Minibinder variants against a bacterial Mrr-like domain

The target is a bacterial restriction system protein Mrr-like N-terminal domain-containing protein.

Target sequence: MTRYDLPDILYKAIKDMGGQTNIIDVCKYVWEKYKTDLQHSGDLFYSWQYDIRWAATELRKSGRMKAAEISPRGIWEIV

Starting binder: MKFEELLELLEKADNPEEVLKKLVKENPEEISHEQIRQLFKYYAQAGGKFDNEELFGELEDDSPRSQALHTAKYLGKKVLEDRRRRKKKKLQ

Folding the sequences together gives this model.
Amino acid sequence: MTRYDLPDILYKAIKDMGGQTNIIDVCKYVWEKYKTDLQHSGDLFYSWQYDIRWAATELRKSGRMKAAEISPRGIWEIV
Amino acid sequence: MKFEELLELLEKADNPEEVLKKLVKENPEEISHEQIRQLFKYYAQAGGKFDNEELFGELEDDSPRSQALHTAKYLGKKVLEDRRRRKKKKLQ
Repeated sequence: MTRYDLPDILYKAIKDMGGQTNIIDVCKYVWEKYKTDLQHSGDLFYSWQYDIRWAATELRKSGRMKAAEISPRGIWEIV
Repeated sequence: MKFEELLELLEKADNPEEVLKKLVKENPEEISHEQIRQLFKYYAQAGGKFDNEELFGELEDDSPRSQALHTAKYLGKKVLEDRRRRKKKKLQ
């Protein structure tokens, strides 16, 4: 797994959680579901929580996630 | 700035979190996304504990600025933890 896998992982995680969730809960969900994969992903294990914020930005650039200004504070919402 | 210069600045700083915050606020072009990722790697390889809950619980909004400041706070803590570990090894 590399950081370039994170946008799709994040999108699927938010979708599994009903299409919107808070940032803390989605990161816990991703950790619980993917921690074994992350543990074998080298440097990503240490940077993935920072990189998942980049992944949210990538989803917004591609139109798959709502802009930060539209969503409530601390909430990530897919389109 | 070069990554080695960034490390030296942080290792010499009395308060590395405030140094990182100043870089983000006053000189945002001097610290890059890749340098932030390199800091995570560097302090993890130095044997520090990695605590996901510290990174989760302090983000107030998801703007790029708030994310960068939150990351500066977390990494500043890791700099201080690394100093503490190095002092313990010297006593052994």

All structures and binding effects here are computed, and none comes from an experimental measurement.

1. The first mutant carries F56K and Q67N, and is predicted to diminish binding. In the starting binder, F56 on helix 4 rests against target C27, K28, W48 and Q49, while Q67 on helix 5 meets target R53. The mutant cannot be placed reliably on the target. Losing an aromatic ring from a partly hydrophobic patch could be the cause, but the replacements are not separated here. The starting binder remains the template, the best design so far.

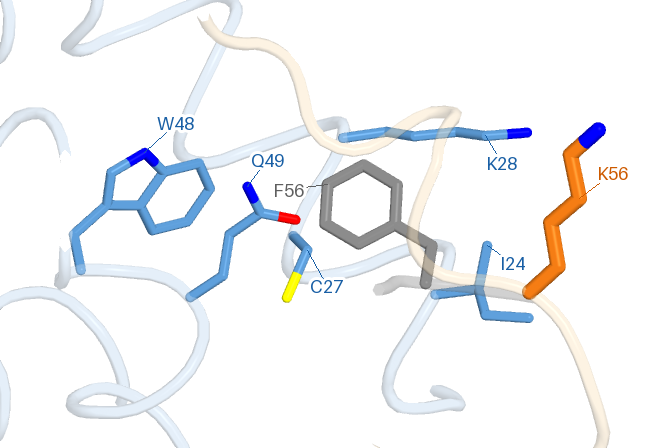
F56K near target C27, K28, W48 and Q49, with the old side chain gray, the new one orange and target residues blue. Only one of the repeated predictions is pictured each time, with dashes for its possible hydrogen bonds; some don't hold up in repeat predictions, and the text doesn't count them.

2. With K25E, L55Y and Q67N, predicted affinity increases. Binder Y55 keeps the leucine's contact with target Q49, and position 25, on helix 2, stays off the interface. The shorter N67 retains target R53 and adds W54, which binder P64 now also touches. Helix 5 may sit better against that tryptophan, though no single replacement can take the credit. This becomes the template.

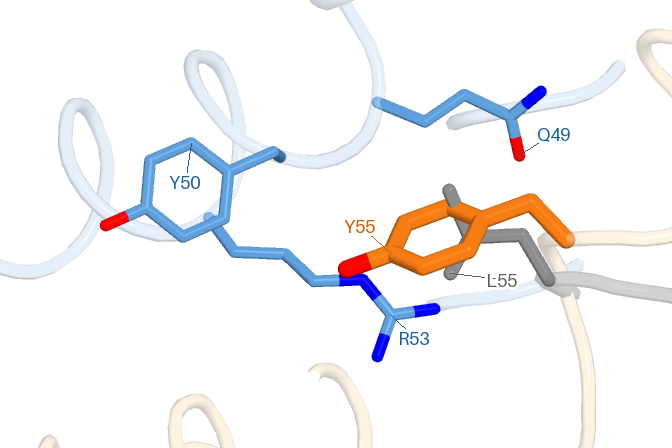
L55Y beside target Q49, Y50 and R53.

3. F56K alone is predicted to diminish binding sharply. Binder F56 lies against target C27, K28, W48 and Q49, with a backbone hydrogen bond to Q49; with lysine, no dependable binding mode emerges. A flexible, charged chain is presumably a poor substitute for the ring in this setting. The template is unchanged.

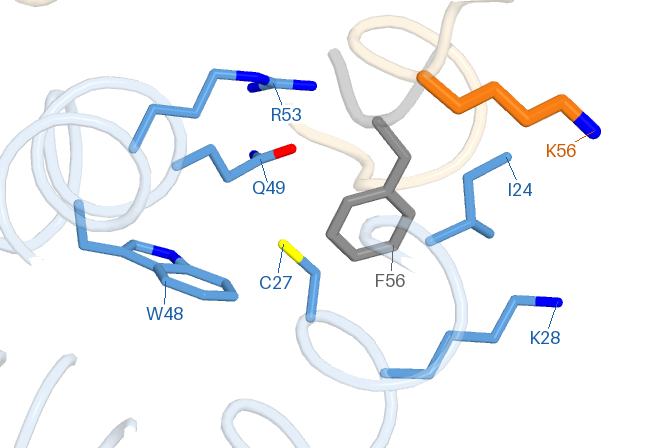
F56K among target C27, K28, W48, Q49 and R53.

4. Together, K21E and A46R are predicted to boost binding. Neither position, on binder helices 2 and 3, makes lasting contact with the target before or after. Elsewhere, binder Y55 gains contact and a backbone hydrogen bond with target R53, binder F50 moves from target F45 and Y46 to Q49, and binder N52 leaves target W31. The effect appears indirect, and both replacements enter the template.

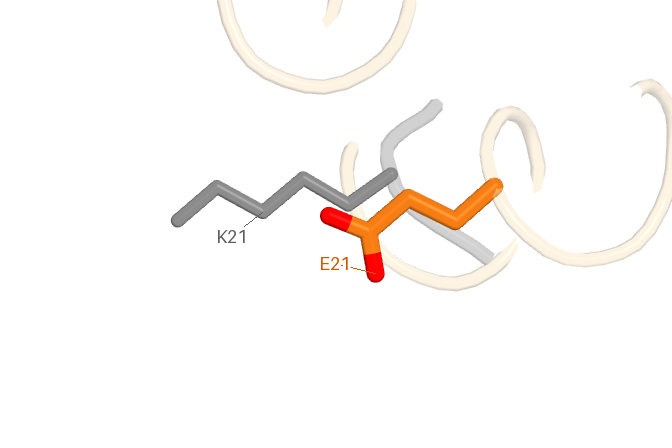
K21E, with no target residue close enough to show.

5. Predicted affinity decreases for N52L with F56K. Binder L52 meets target Q49 more fully than the asparagine did. However, F56's spread across target I23, C27, Q49, I52 and R53 gives way to a lysine that touches I24 and sits near the like charge of R53. Binder Y55 also loses its backbone bond to R53. These losses probably outweigh anything the leucine adds, and the mutant is dropped.

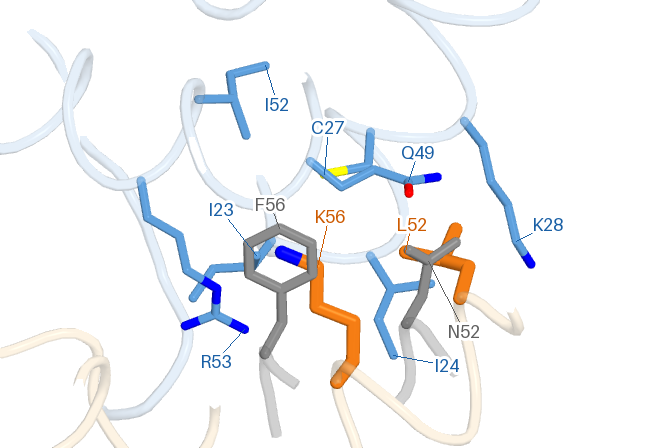
F56K and N52L near target I23, I24, C27, Q49 and R53.

6. A44N is predicted to diminish binding. Like the alanine, the asparagine on binder helix 3 touches target Y46, and it adds a hydrogen bond to that residue's backbone. But the binder shifts, and its Y55 loses both target Y50 and the backbone bond to R53. The larger side chain seems to gain a local bond at the expense of the overall fit. Alanine stays.

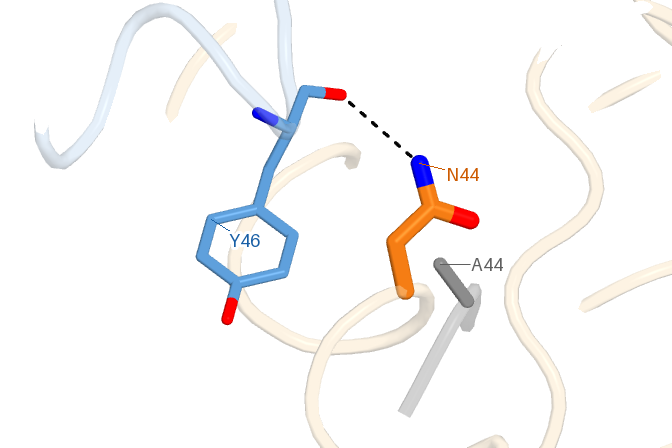
A44N against target Y46.

7. F56K on its own, now in the current template, brings a large decrease in predicted affinity. The lysine gives up the ring's contacts, including target I23, C27 and I52, and settles against target K28, another positive charge. Binder N52 gains hydrogen bonds to target W48 and Q49, but these apparently cannot compensate, and Y55's backbone bond to target R53 goes too. The template keeps F56.

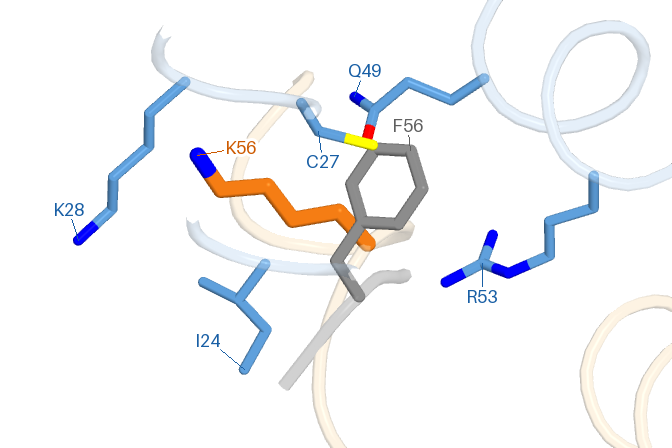
F56K near target I24, C27, K28 and R53, with the old binder overlaid on the new pose.

8. The combination of R37E, N52S and E60R is predicted to diminish binding. On binder helix 3, R37 forms a salt bridge with target D51 while lying close to target R3. Glutamate reverses this, pairing with R3 but facing the negative D51. Binder S52 only grazes target Q49, and loop residue R60 brings a positive charge against target R73. Either new repulsion could contribute, and none of these replacements is kept.

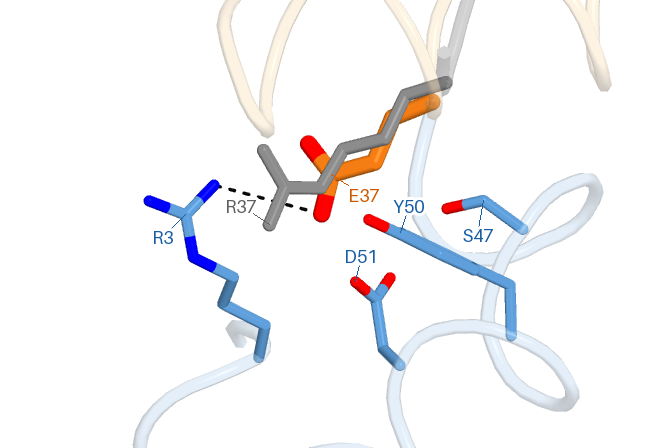
R37E with target R3, S47, Y50 and D51.

9. For R37H, K41R and E60K, predicted affinity decreases steeply. Binder H37 hydrogen-bonds to target R3 and D51, but the salt bridge is gone. Binder R41 preserves the salt bridge to target D43 while losing Y46, and position 60 loses its faint contact with target R73. The binder also shifts. Weaker anchoring of helix 3 is a reasonable, unproven explanation. The template stands.

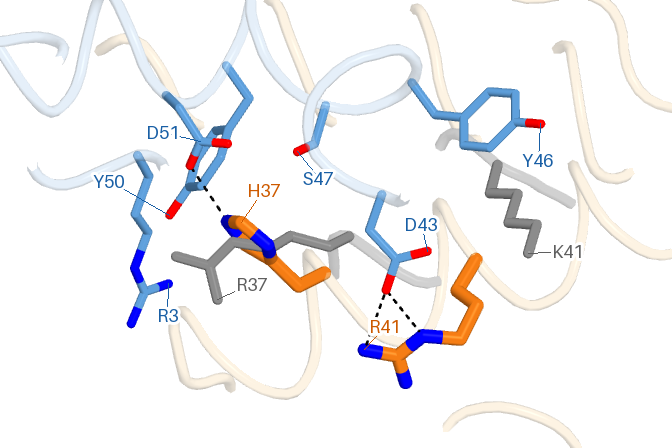
R37H and K41R near target R3, D43, Y46, Y50 and D51.

10. Y55F, which removes just a hydroxyl, is predicted to diminish binding. The binder's ring still touches target Q49 and R53, but loses Y50 and the backbone hydrogen bond to R53. Its neighbor F56 also loses target I23. The hydroxyl may help position helix 4 against this fairly polar surface, so tyrosine is retained.

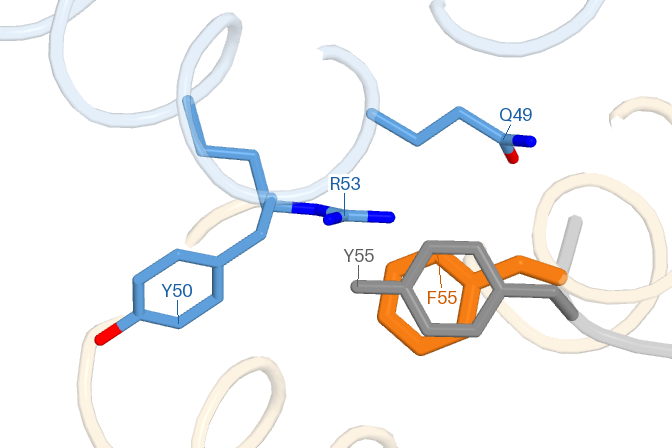
Y55F beside target Q49, Y50 and R53, with the old binder superimposed on the new pose.

11. Pairing F40M with F56D decreases predicted affinity. Binder M40 keeps the helix 3 contact with target Y50 and adds S47. Binder D56, short and charged, merely brushes target I24, C27 and Q49, where the phenylalanine covered a broad patch. That lost coverage is the more obvious suspect, although M40 is not tested alone. Both are discarded.

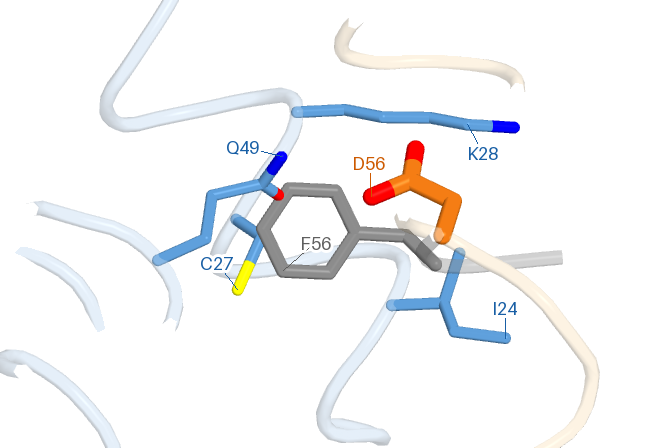
F56D near target I24, C27, K28 and Q49, with the old binder overlaid on the new pose.

12. H33F, F50Y and F56S together are predicted to diminish binding greatly. In the template, binder H33 hydrogen-bonds to target Y50 and touches W54, loop residue F50 meets target Q49, and F56 covers the patch around target I23 and C27. The mutant has no trustworthy pose to compare. Phenylalanine cannot make histidine's side-chain hydrogen bond, and serine covers little surface, so both are plausible causes. The template is unchanged.

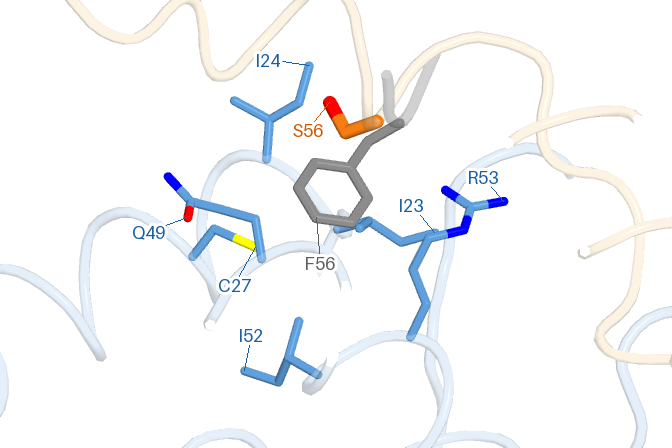
F56S near target I23, C27, Q49 and R53, with the mutant laid over the template's pose.

13. Predicted affinity increases with N52L and L59E. Where binder N52 skimmed target I24 and Q49, leucine now lies against C27 and K28, a sensible place for a nonpolar side chain. Loop position 59 trades its contact with target R53 for a backbone hydrogen bond to R73, and binder Y55 gains a hydrogen bond to R53. Either replacement, or both, may be responsible. The pair joins the template.

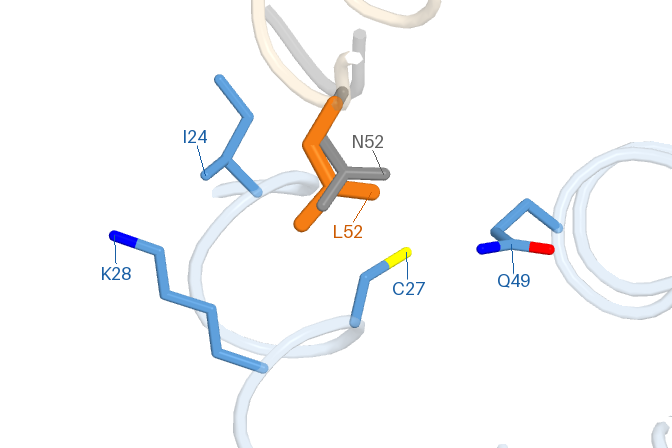
N52L beside target I24, C27, K28 and Q49.

14. S32T with F56K is predicted to diminish binding substantially. Binder loop position 32 stays clear of the target. K56 touches target I24 and makes a backbone hydrogen bond to R53, but gives up the ring's contacts with I23, C27 and Q49. Binder H33 and P64 both lose target W54, suggesting a disturbance beyond helix 4. The mutant is set aside.

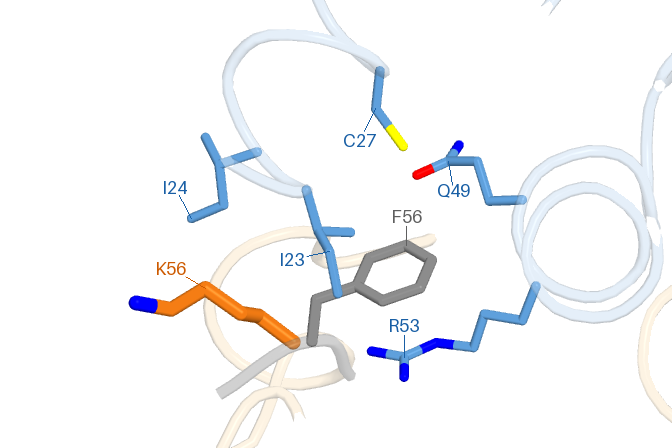
F56K with target I23, I24, C27, Q49 and R53.

15. D14E, F56K and H70N are together predicted to boost binding. Binder E14 is away from the interface, and N70, like the histidine, only grazes target R53. K56 leaves target C27 and Q49 but touches both I23 and I24, with a backbone hydrogen bond to R53. Binder Y55 gains target I23 while losing one hydrogen bond to R53, and binder E60 bonds backbone to backbone with target G74. The lysine's hydrocarbon stem may serve as a nonpolar contact in this arrangement. Given its earlier results, the gain seems to depend on the accompanying sequence. All three enter the template.

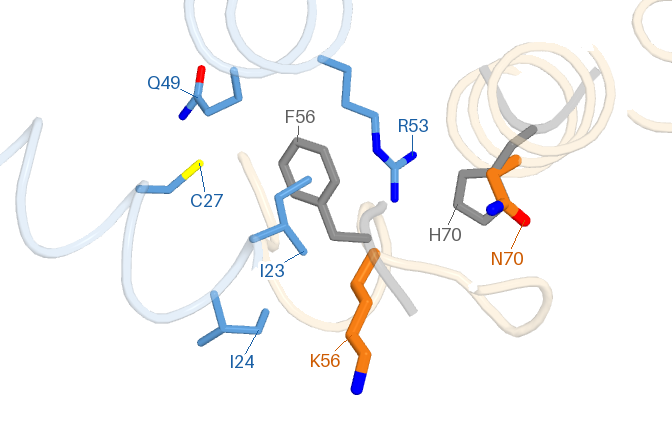
F56K and H70N near target I23, I24, C27 and R53.

16. A large decrease in predicted affinity follows R37Y with K56Q. Binder R37 had the salt bridge to target D51 and contacts with R3, S47 and Y50, while K56 lay along target I23 and I24. No credible pose is found for the mutant. Tyrosine cannot form that salt bridge and glutamine has a shorter nonpolar stem, so either may be at fault. Neither is kept.

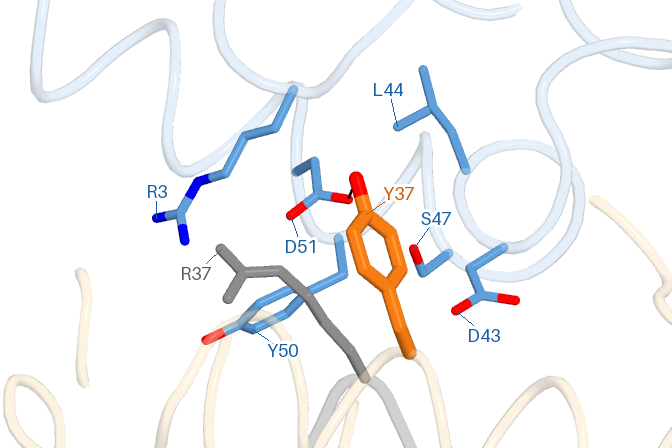
R37Y near target R3, S47, Y50 and D51.

17. L20F is predicted to boost binding. Neither side chain at this helix 2 position holds any contact with the target, and the visible gain is that binder H33 now rests against target Y50. The larger residue might adjust the binder's own packing, but the contacts do not establish why it helps. This is the new template.

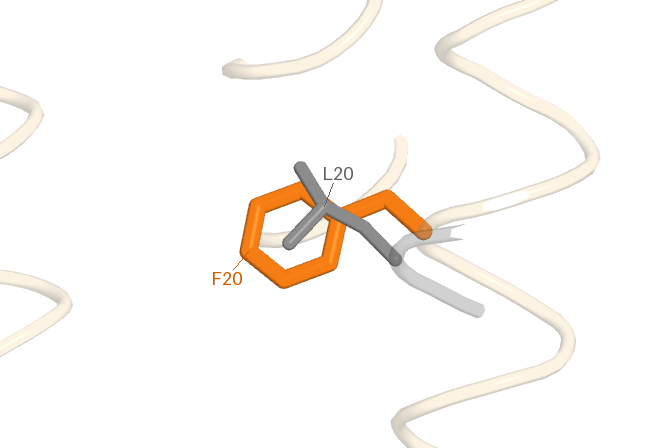
L20F, with no target residue within drawing range.

18. With L9I, S32T and Q35L, predicted affinity decreases markedly. These binder positions, in helix 1, a loop and helix 3, do not engage the target in either version. Even so, binder H33 loses target W54 and Y55 loses target I23 and Q49, while binder E60 gains a salt bridge to target R73. An indirect change in fit seems likely, but its source is unclear. The template stays.

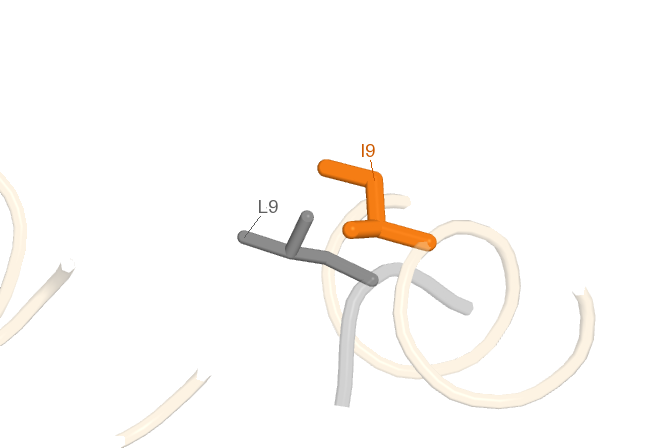
L9I, with the old binder overlaid on the new pose and no target residue near enough to draw.

19. L91N is predicted to diminish binding. The position lies at the far end of binder helix 5, off the interface with either residue. Binder N67 loses target W54, but the contacts do not explain how such a distant replacement causes this. Leucine is retained.

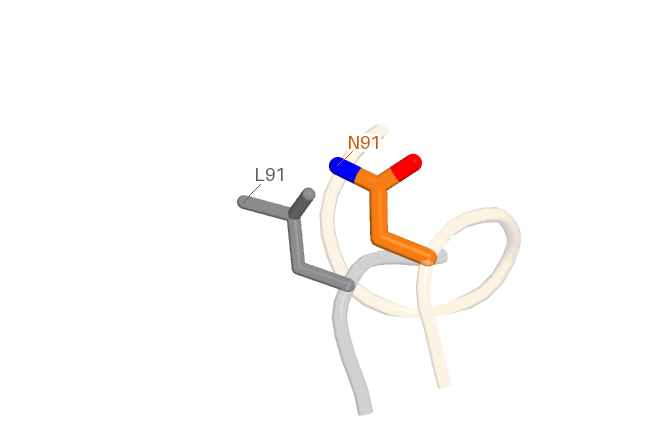
L91N, with no target residue close enough to appear.

The best design is mutant 17, with much higher predicted affinity than the start and a confidently modelled interface. It carries D14E, L20F, K21E, K25E, A46R, N52L, L55Y, F56K, L59E, Q67N and H70N.

Final binder: MKFEELLELLEKAENPEEVFEKLVEENPEEISHEQIRQLFKYYAQRGGKFDLEEYKGEEEDDSPRSNALNTAKYLGKKVLEDRRRRKKKKLQ

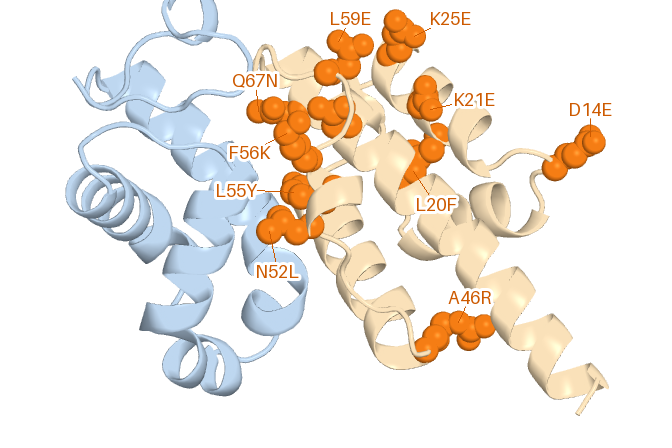
The final complex, with the target pale blue, the binder pale orange and side chains that differ from the start as orange spheres.

For this target, the predictions favor a helix 3 that surrounds target Y50 with binder H33, I36, R37 and F40, supported on helix 5 by T71. They favor positive side chains at binder 37 and 41 to pair with target D51 and D43, and a small residue at 44 against target Y46. Every mutant replacing R37 fares worse, though each has other changes too.

On helix 4, the favored design has nonpolar L52 against target I24 and C27, and tyrosine rather than phenylalanine at 55, spanning target I23, Q49, Y50 and R53. Position 56 appears to need enough hydrocarbon to cover the area around target I23: phenylalanine serves in most backgrounds, lysine only in the combination reached in mutant 15. Further along, binder D62 pairs with target R60 and hydrogen-bonds to W76, while binder P64 and N67 lie against target W54.

The predictions argue against short polar residues at binder 56, asparagine at 44, and new like-charge pairings near target K28, D51 or R73. They also caution against treating positions outside the interface as free to change, since replacements there move predicted affinity in both directions.